The target is a DUF1893 domain-containing protein from Candidatus Bathyarchaeota archaeon.

Target sequence: MKDLKLAEQRLKEKNFNLLIVKDGETIFATKSQGIRGLLQAIEKIGKQLRGSSVADRIVGRAAALLCAYFKASSVFAVTLSEEGEKMLKENEISYRFENRVPNILNYKRTDICPFEKHVMKLTKPEEAYEKLKSFIDSQN

Starting antibody Fv, numbered sequentially along each chain: VH: EVKLLESGPGLVAPSESLSITCTISGFSDPNYILSWIRQPPGKGLEWLGVISPEGETVFNSLFKSRLSITRDNSKSQVFLEMDSLQTDDTAMYYCAKWEVTRLKFYWGQGTSVTVSS VL: EIVMTQSPKFMSTSIGDRVNITCKATQNIYDLVTWYQQKPGQSPQALIFLADTRNTGVPARFTGSGSGTDFTLTINNVKSEDLADYFCLQLNGYPKTFGSGTKLEIK

The predicted pose of the binder on its target:
């Protein structure tokens, strides 16, 4: 897919953590960590995210469910977890990745990532969005 | 199949140091996350700390000044060291593997440590 | 440190009874609670994780509920093999902290 290759290339060239392309145009890019970036994109871009191509440095279950929430057409991940891959497949999102890992861990690698904890038993993208947004809002 | 076996001194004099070894068998992948947890007689469980496969640690602040947790992945061993023991450090000491996919501990059998003169 | 206040400390009950054990957290821990059973002379075994999800092999008479700060383990139709200590574990932050425990005895 041309948009997905553009998203991957622009992510790497500009050293972003998340970059989203639609119809050949970058519609969102950020150096924000993890799930915060995807939530910002949803808030700021809304329905234009539908059918977009997403490049993200780390895709776990949480990121995959958010991509399903706004109905992304394709995802490129520098690092993709097994749970992230499962959610992309179940939501029929095409994907490519560089590295595959069993789990997305916290910074010290002593536990699973907090965002992954919150969505561990969720399969519905809408529930994941609500729970992740609530968690992020409580951290502010 | 997977076994965690704690090996420690049994009896320690006050003010001396404790060393416990956790040996992991039946598991070929060294990517385990391992915690130390203790249970004083008739009391609740106390989480002491955790070590990542790469050797990063997080300690319970109540014990941090006295604790060291290290590992030797080539021997499938994790070590707990605690300094300046007192009688209230008497407890059953467990090593426990953290199961990230189920958010639970898989516990060793424990080793009893008594701090007494 | 997140403190888990567990009650009751001790409960005496009869076979067939329903038992409720509660844990209250000092701050919002969402659903990040695991319940353990520790039978005499044994290591703890997980019953319920993520507040309400039974661990594999755990009988349906064990149920968990709650979110935020208030959590309950319920044992329906208590059986003699349920003689044990029960405790919660919060997983929202470090240090990981346990409830003080509930000793369940059968009359």
């Amino acid at each position: 897919m041309k948009d997905l290759k553009l998203a991957e290339q622009r992510l790497k060239e500009k050293n972003f953590n998340l970059l989203i392309v639609k119809d050949g145009e970058t519609i969102f890019a950020t150096k924000s960590q993890g799930i915060r970036g995807l939530l910002q994109a949803i808030e700021k871009i809304g329905k234009q995210l539908r059918g977009s191509s997403v490049a993200d440095r780390i895709v776990g279950r949480a990121a995959a469910l958010l991509c399903a929430y706004f109905k992304a057409s394709s995802v490129f991940a520098v690092t993709l977890s097994e749970e992230g891959e499962k959610m992309l497949k179940e939501n029929e999102i095409s994907y490519r990745f560089e590295n595959r890992v069993p789990n997305i861990l916290n910074y010290k690698r002593t536990d699973i990532c907090p965002f992954e904890k919150h969505v561990m038993k969720l399969t519905k993208p809408e529930e994941a969005y609500e729970k992740l947004k609530s968690f992020i809002d409580s951290q502010n | 199949e997977v076994k965690l076996l704690e090996s420690g001194p049994g009896l320690v004099a006050p003010s001396e140091s404790l060393s416990i070894t956790c040996t992991i068998s039946g598991f070929s992948d060294p990517n385990y996350i391992l915690s130390w947890i203790r249970q004083p007689p008739g009391k609740g469980l106390e989480w002491l700390g955790v070590i990542s496969p790469e050797g990063e640690t997080v300690f319970n602040s109540l014990f941090k000044s006295r604790l060291s947790i290290t590992r030797d992945n080539s021997k499938s061993q994790v070590f707990l060291e605690m300094d300046s023991l007192q009688t209230d450090d008497t407890a059953m000491y467990y090593c426990a593997k953290w199961e990230v996919t189920r958010l639970k501990f898989y516990w060793g059998q424990g080793t009893s440590v008594t701090v007494s003169s | 440190e997140i403190v888990m206040t567990q009650s009751p400390k001790f409960m005496s009950t009869s076979i067939g009874d329903r038992v409720n054990i509660t844990c209250k957290a000092t701050q919002n821990i969402y659903d990040l609670v695991t319940w353990y059973q520790q039978k005499p002379g044994q290591s703890p075994q997980a019953l319920i994780f993520l507040a309400d999800t039974r661990n594999t092999g755990v009988p349906a008479r064990f149920t968990g509920s709650g979110s935020g700060t208030d959590f309950t383990l319920t044992i329906n139709n208590v059986k003699s093999e349920d003689l044990a200590d029960y405790f919660c574990l919060q997983l929202n932050g470090y240090p990981k902290t346990f409830g003080s425990g509930t000793k369940l005895e059968i009359k």

All structures and outcomes here are model predictions, untested by experiment.

The first mutant changes heavy leucine 103 to tryptophan and light tyrosine 30 to valine. Should these replacements be adopted, the target is predicted to be held more weakly. The tryptophan keeps leucine's contacts with target Lys117 and Met120 and adds Ile112. The short valine still meets target His118, but lacks the tyrosine's packing against Phe135 and its hydrogen bond to Ser138. Light Asp31 also loses its salt bridge to target Lys131. These losses probably outweigh the gain, and the starting design remains the parent sequence.

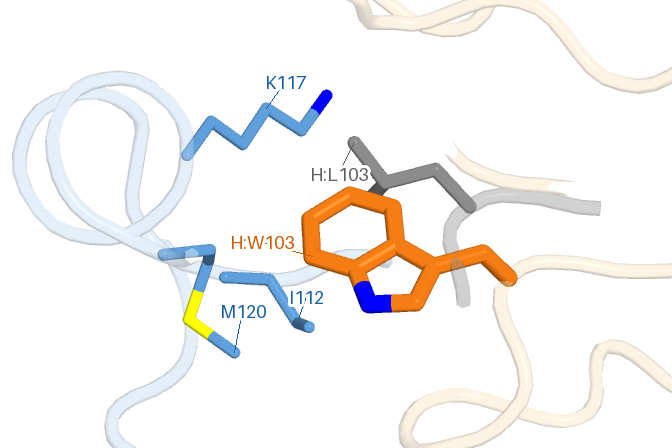
Heavy leucine 103 (gray) to tryptophan (orange), with target Ile112, Lys117 and Met120 in blue. Only one of the repeated predictions is pictured each time, with dashes for its possible hydrogen bonds; only those that persist from model to model count as bonds in the text.

For the mutant carrying heavy valine 100 to threonine and light threonine 53 to asparagine, modelled association is disfavored relative to the parent sequence. Heavy Thr100 trades packing against target Asp111 for contact with Ile112 and a hydrogen bond to Asn103. Light position 53 only grazes target Lys121 either way. Elsewhere, heavy Thr57 loses its backbone hydrogen bond to target Lys108, which may contribute to the decline. Neither replacement is kept.

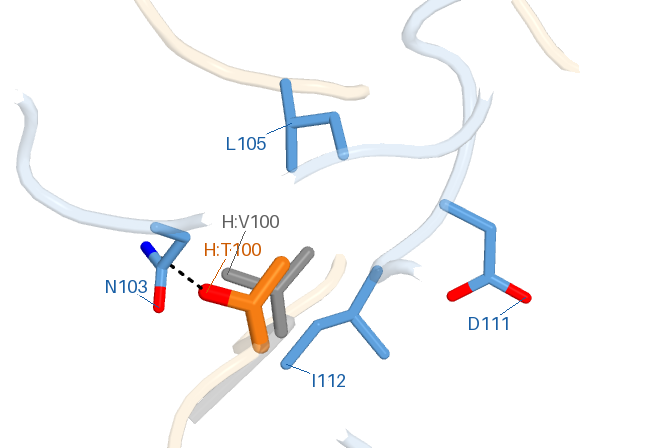
Heavy valine 100 to threonine, near target Asn103, Asp111 and Ile112.

The binder with heavy glutamate 56 to aspartate and light tyrosine 94 to serine is expected to bind about as avidly as the parent sequence. The shorter acid still rests against target Lys108. Serine gives up the tyrosine's hydrogen bond to target Thr110, while heavy Val100 gains contact with target Ile112. That hydrogen bond therefore looks dispensable or easily offset. The parent sequence stays.

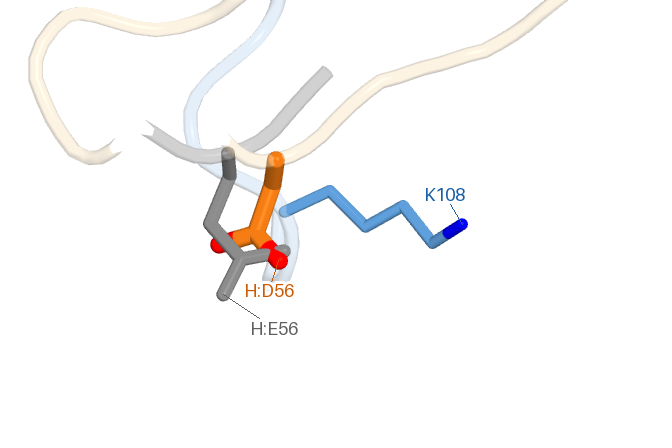
Heavy glutamate 56 to aspartate, beside target Lys108.

Next come heavy threonine 101 to aspartate and light tyrosine 30 to arginine, which weaken predicted affinity. Heavy position 101 stays marginal to the interface. Arginine retains contact with target His118, loses Phe135 and Ser138, and puts a positive charge near target Lys131, whose salt bridge with light Asp31 disappears. Lost aromatic packing and an unfavorable charge are both plausible costs, and the mutant is dropped.

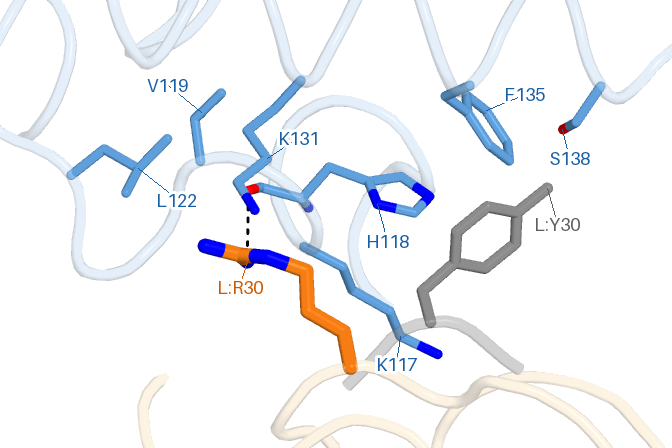
Light tyrosine 30 to arginine, with target His118, Lys131, Phe135 and Ser138.

With the parent sequence as the baseline, changing heavy isoleucine 33 to alanine and light tyrosine 30 to arginine lowers computed affinity sharply. Arginine now hydrogen-bonds to target His118, but the Phe135 and Ser138 contacts and the salt bridge to Lys131 are again missing. Alanine still touches target Thr110, though it has less nonpolar surface to offer. The steeper fall suggests that heavy Ile33 matters, although its replacement is not tested alone. Both are discarded.

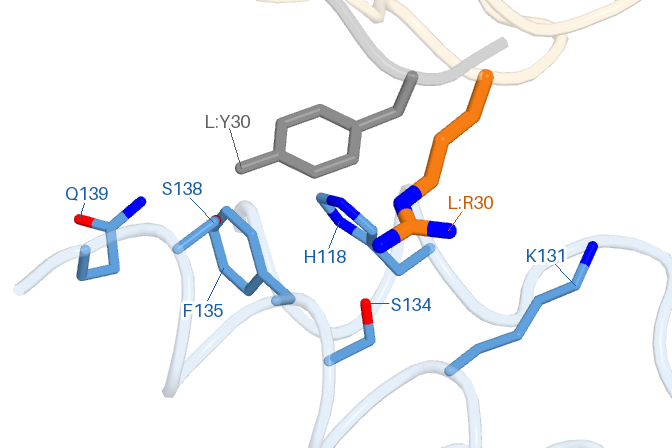
Light tyrosine 30 to arginine, among target His118, Lys131, Ser134 and Phe135.

Once light leucine 32 is changed to proline and light leucine 50 to isoleucine, the binder is predicted to grip more loosely than the parent sequence. Isoleucine preserves the packing against target Met120 and Lys121 and the backbone hydrogen bond to Lys121. Proline loses leucine's contact with target Lys117 and restricts the loop's backbone, making it the likelier cause. Neither is carried forward.

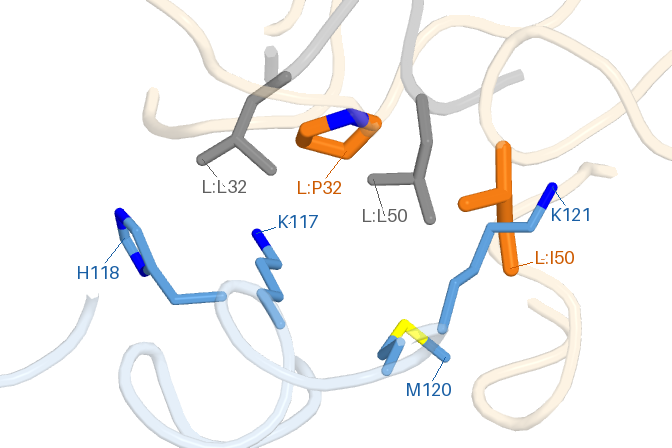
Light leucine 50 to isoleucine and leucine 32 to proline, with target Lys117, Met120 and Lys121.

Should heavy valine 58 to asparagine, heavy tryptophan 98 to histidine and light leucine 91 to tyrosine be adopted, the target is expected to be held about equally tightly. Asparagine gives up only glancing contacts, but histidine loses the tryptophan's packing and hydrogen bond with target Asp111. Light Tyr91 keeps the backbone hydrogen bond to target Lys117 and adds packing, while light Asn92 gains a backbone bond to the same lysine. Gains and losses appear to cancel, and the parent sequence stands.

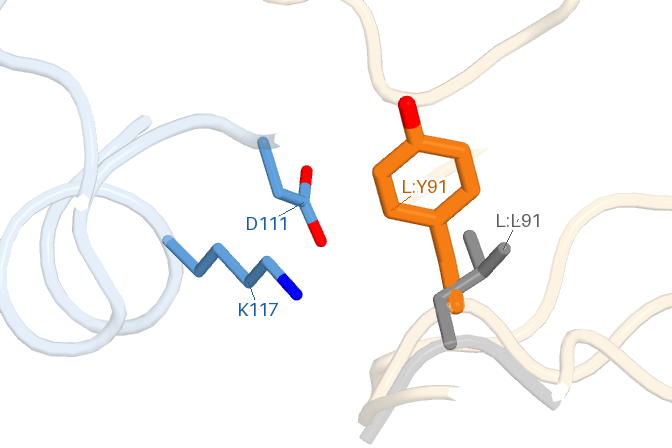
Light leucine 91 to tyrosine, near target Asp111 and Lys117.

For the mutant carrying heavy valine 58 to asparagine, light aspartate 31 to leucine and light aspartate 52 to tryptophan, predicted association is less favorable than for the parent sequence. Both aspartates originally form salt bridges with target Lys121, and light Asp31 also pairs with target Lys131. The hydrophobic replacements forfeit these bridges without gaining steady packing, and light Leu50 loses its backbone bond to target Lys121. This basic patch seems to prefer acids. The mutant is set aside.

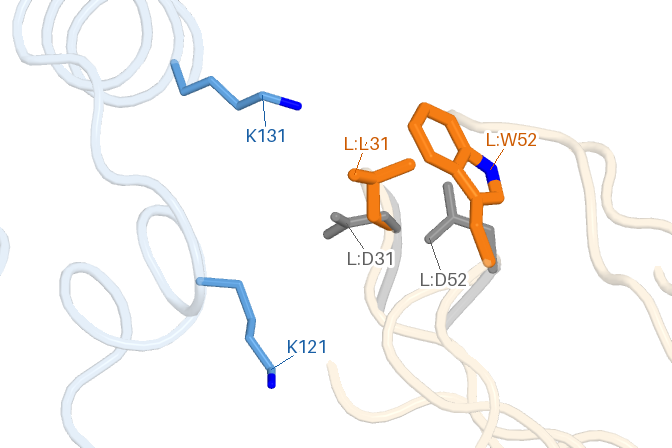
Light aspartate 31 to leucine and aspartate 52 to tryptophan, with target Lys121 and Lys131.

The binder with heavy glutamate 54 to isoleucine, heavy leucine 103 to threonine and light leucine 50 to asparagine is expected to bind far less avidly than the parent sequence. Isoleucine cannot keep the salt bridge to target Arg109. Threonine loses contact with target Lys117 and Met120, and asparagine stops packing against target Lys121, though the backbone bond survives. Heavy Thr57 and Trp98 also lose hydrogen bonds. Such scattered losses probably add up, and none of the replacements is kept.

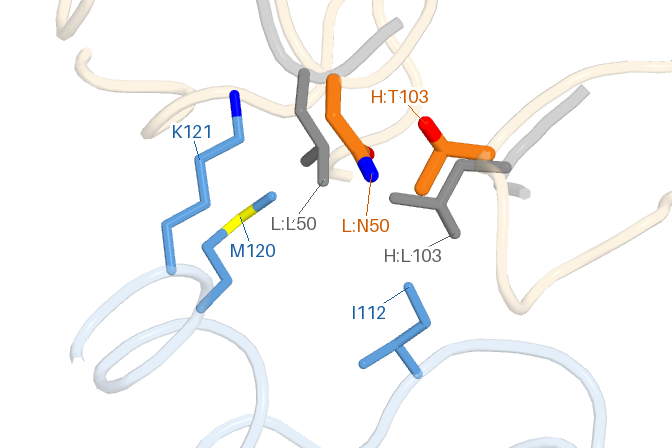
Light leucine 50 to asparagine and heavy leucine 103 to threonine, with the old binder overlaid on the new pose near target Ile112, Met120 and Lys121.

Now take heavy leucine 34 to valine, heavy threonine 101 to serine and heavy arginine 102 to lysine: predicted affinity stays about the same. Heavy positions 34 and 102 make no lasting target contact before or after, and 101 merely brushes target Asn103 and Met120. Conservative changes at such positions seem to matter little, even though heavy Val100 gains packing with target Leu105 and Ile112. The parent sequence is retained.

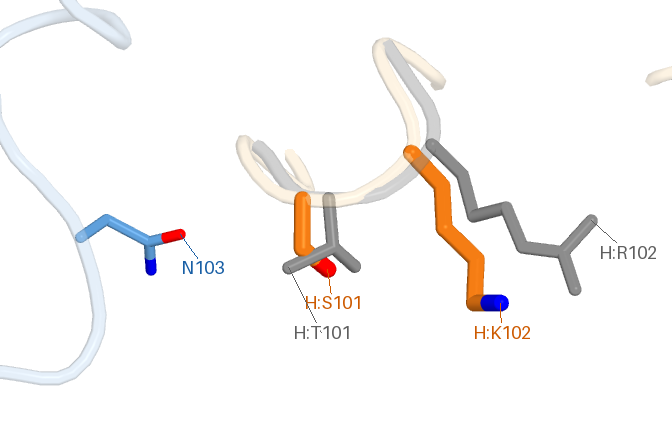
Heavy threonine 101 to serine and arginine 102 to lysine, near target Asn103.

Against the parent sequence, changing light aspartate 31 to asparagine and light leucine 50 to arginine lowers computed affinity. Asparagine resembles aspartate in shape but has no charge, and the bridges to target Lys121 and Lys131 vanish. Arginine keeps leucine's packing but brings its positive charge close to target Lys121, which also loses its bridge to light Asp52. Poorer charge matching is the likely explanation, and the pair is rejected.

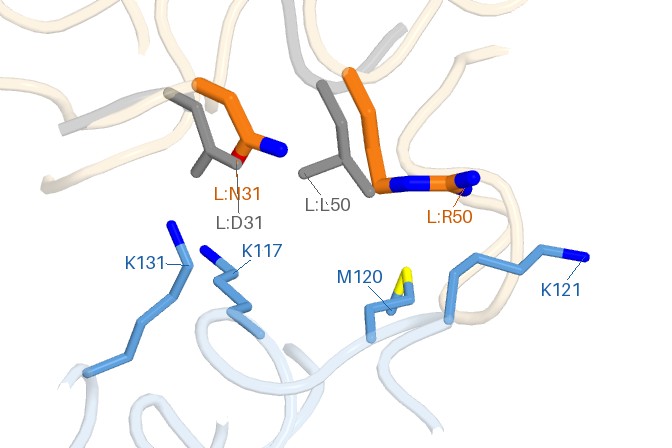
Light leucine 50 to arginine and aspartate 31 to asparagine, with target Met120, Lys121 and Lys131.

Once heavy serine 52 is changed to aspartate, heavy tryptophan 98 to lysine and light tyrosine 94 to threonine, the predicted grip is far looser than that of the parent sequence. The original residues engage the target loop at Arg109, Thr110 and Asp111. The mutant cannot be placed reliably on the target, so its contacts cannot explain the result. It is not pursued.

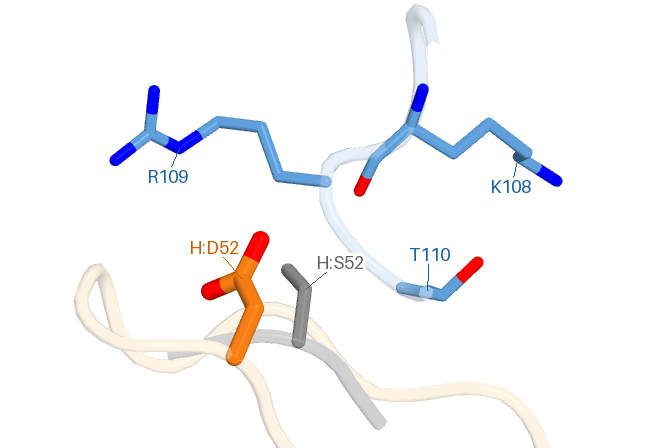
Heavy serine 52 to aspartate, with target Lys108, Arg109 and Thr110.

Should heavy glutamate 56 to asparagine, light asparagine 92 to tyrosine and light tyrosine 94 to aspartate be adopted, the target is predicted to be held more tightly. Light position 92, previously without steady contact, now lays a ring against target His118 and Phe135 and hydrogen-bonds to Gln139. Nearby, light Tyr30 switches its hydrogen bond from target Ser138 to Ser134 and gains packing with Lys131. Heavy Asn56 keeps contact with target Lys108 and adds a bond to its backbone. Light Asp94 loses the bond to target Thr110 and sits near the like-charged Asp111, so it may be a cost that the others cover. All three enter the new parent sequence.

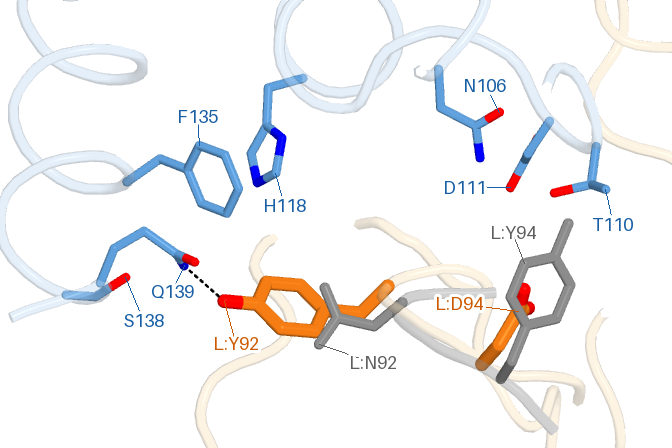
Light asparagine 92 to tyrosine and tyrosine 94 to aspartate, with target Thr110, Asp111, His118, Phe135 and Gln139.

For the mutant carrying heavy serine 52 to aspartate and light aspartate 31 to histidine, modelled association is strongly disfavored relative to the new parent sequence. Histidine touches target Lys121 but forms neither of the original salt bridges. Heavy Asp52 still meets target Arg109 and Thr110, yet heavy Glu54, Asn56 and Thr57 each lose an interaction with that loop. Both mutants containing heavy Asp52 fare very poorly, hinting that it fits badly despite the positive charges nearby. Neither replacement is kept.

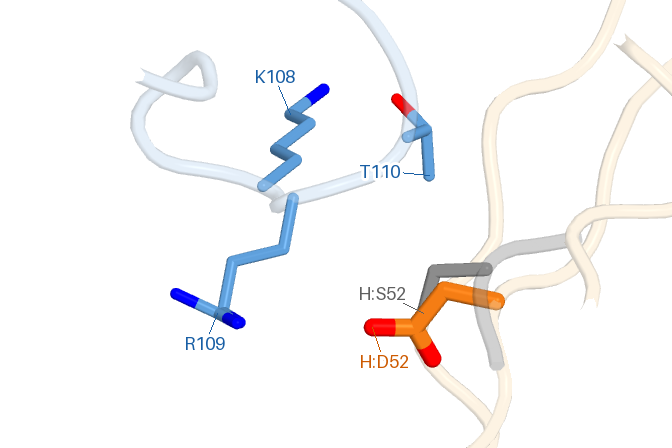
Heavy serine 52 to aspartate, beside target Lys108, Arg109 and Thr110.

The binder with heavy tyrosine 32 to valine and light leucine 91 to valine is expected to bind more avidly than the parent sequence. Heavy position 32 has no stable target contact in either form, and light Val91 keeps the backbone hydrogen bond to target Lys117. Its neighbor, light Tyr92, gains a backbone bond to that lysine too. The loop may settle more favorably, but the contacts do not show which replacement is responsible. Both join the parent sequence.

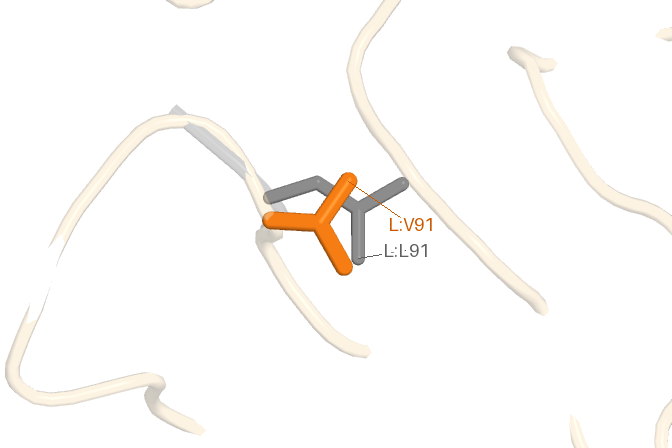
Light leucine 91 to valine, with no target residue close enough to be drawn.

Next come heavy valine 58 to alanine and light leucine 32 to tyrosine, which weaken predicted affinity. Heavy position 58 remains peripheral. The tyrosine keeps contact with target Lys117 and adds a hydrogen bond to its backbone. However, light Asp31 loses its bridge to target Lys131, light Tyr92 leaves target Phe135, and heavy Val100 leaves target Ile112. The larger ring may disturb its neighbors more than its new bond repays. The parent sequence stays.

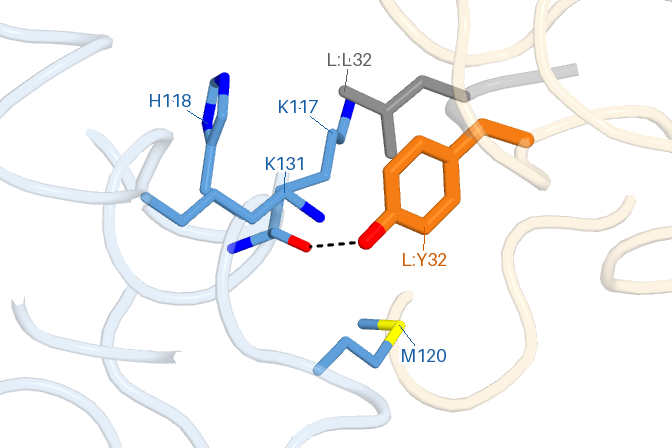
Light leucine 32 to tyrosine, with target Lys117, His118, Met120 and Lys131.

The best design carries heavy Val32 and Asn56 with light Val91, Tyr92 and Asp94. It is predicted to bind far better than the starting design, and its interface is modelled with confidence.

Final sequence: VH: EVKLLESGPGLVAPSESLSITCTISGFSDPNVILSWIRQPPGKGLEWLGVISPEGNTVFNSLFKSRLSITRDNSKSQVFLEMDSLQTDDTAMYYCAKWEVTRLKFYWGQGTSVTVSS VL: EIVMTQSPKFMSTSIGDRVNITCKATQNIYDLVTWYQQKPGQSPQALIFLADTRNTGVPARFTGSGSGTDFTLTINNVKSEDLADYFCLQVYGDPKTFGSGTKLEIK

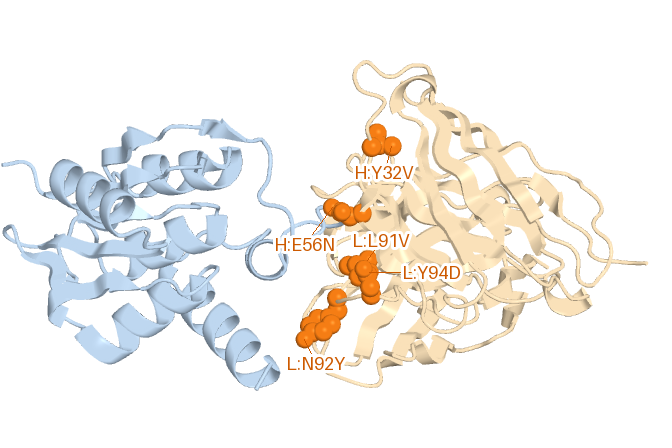
The final complex, with the target pale blue, the binder pale orange and side chains that differ from the start as orange spheres.

Against this target, the predictions favor complementary charges: acids at light 31 and 52 facing the target's Lys121 and Lys131 patch, heavy Glu54 opposite target Arg109, and light Lys96 opposite target Asp111. They favor tyrosines at light 30 and 92, whose rings and hydroxyls engage the target helices around His118, Ser134, Phe135 and Gln139. Leucines at light 32, light 50 and heavy 103 suit the nonpolar surface of target Lys117, Met120 and Lys121. Along the target loop from Lys108 to Ile112, the favored design uses hydrophobic heavy Ile33, Trp98 and Val100, a small heavy Ser52, and backbone hydrogen bonding through heavy Asn56 and Thr57.

Because the replacements come in groups, these individual preferences are inferences. The predictions argue against removing the light-chain acids, placing arginine beside the target's lysines, putting aspartate at heavy 52, or shrinking the hydrophobic residues at heavy 33 and 103. They favor new contacts that leave the existing salt bridges intact.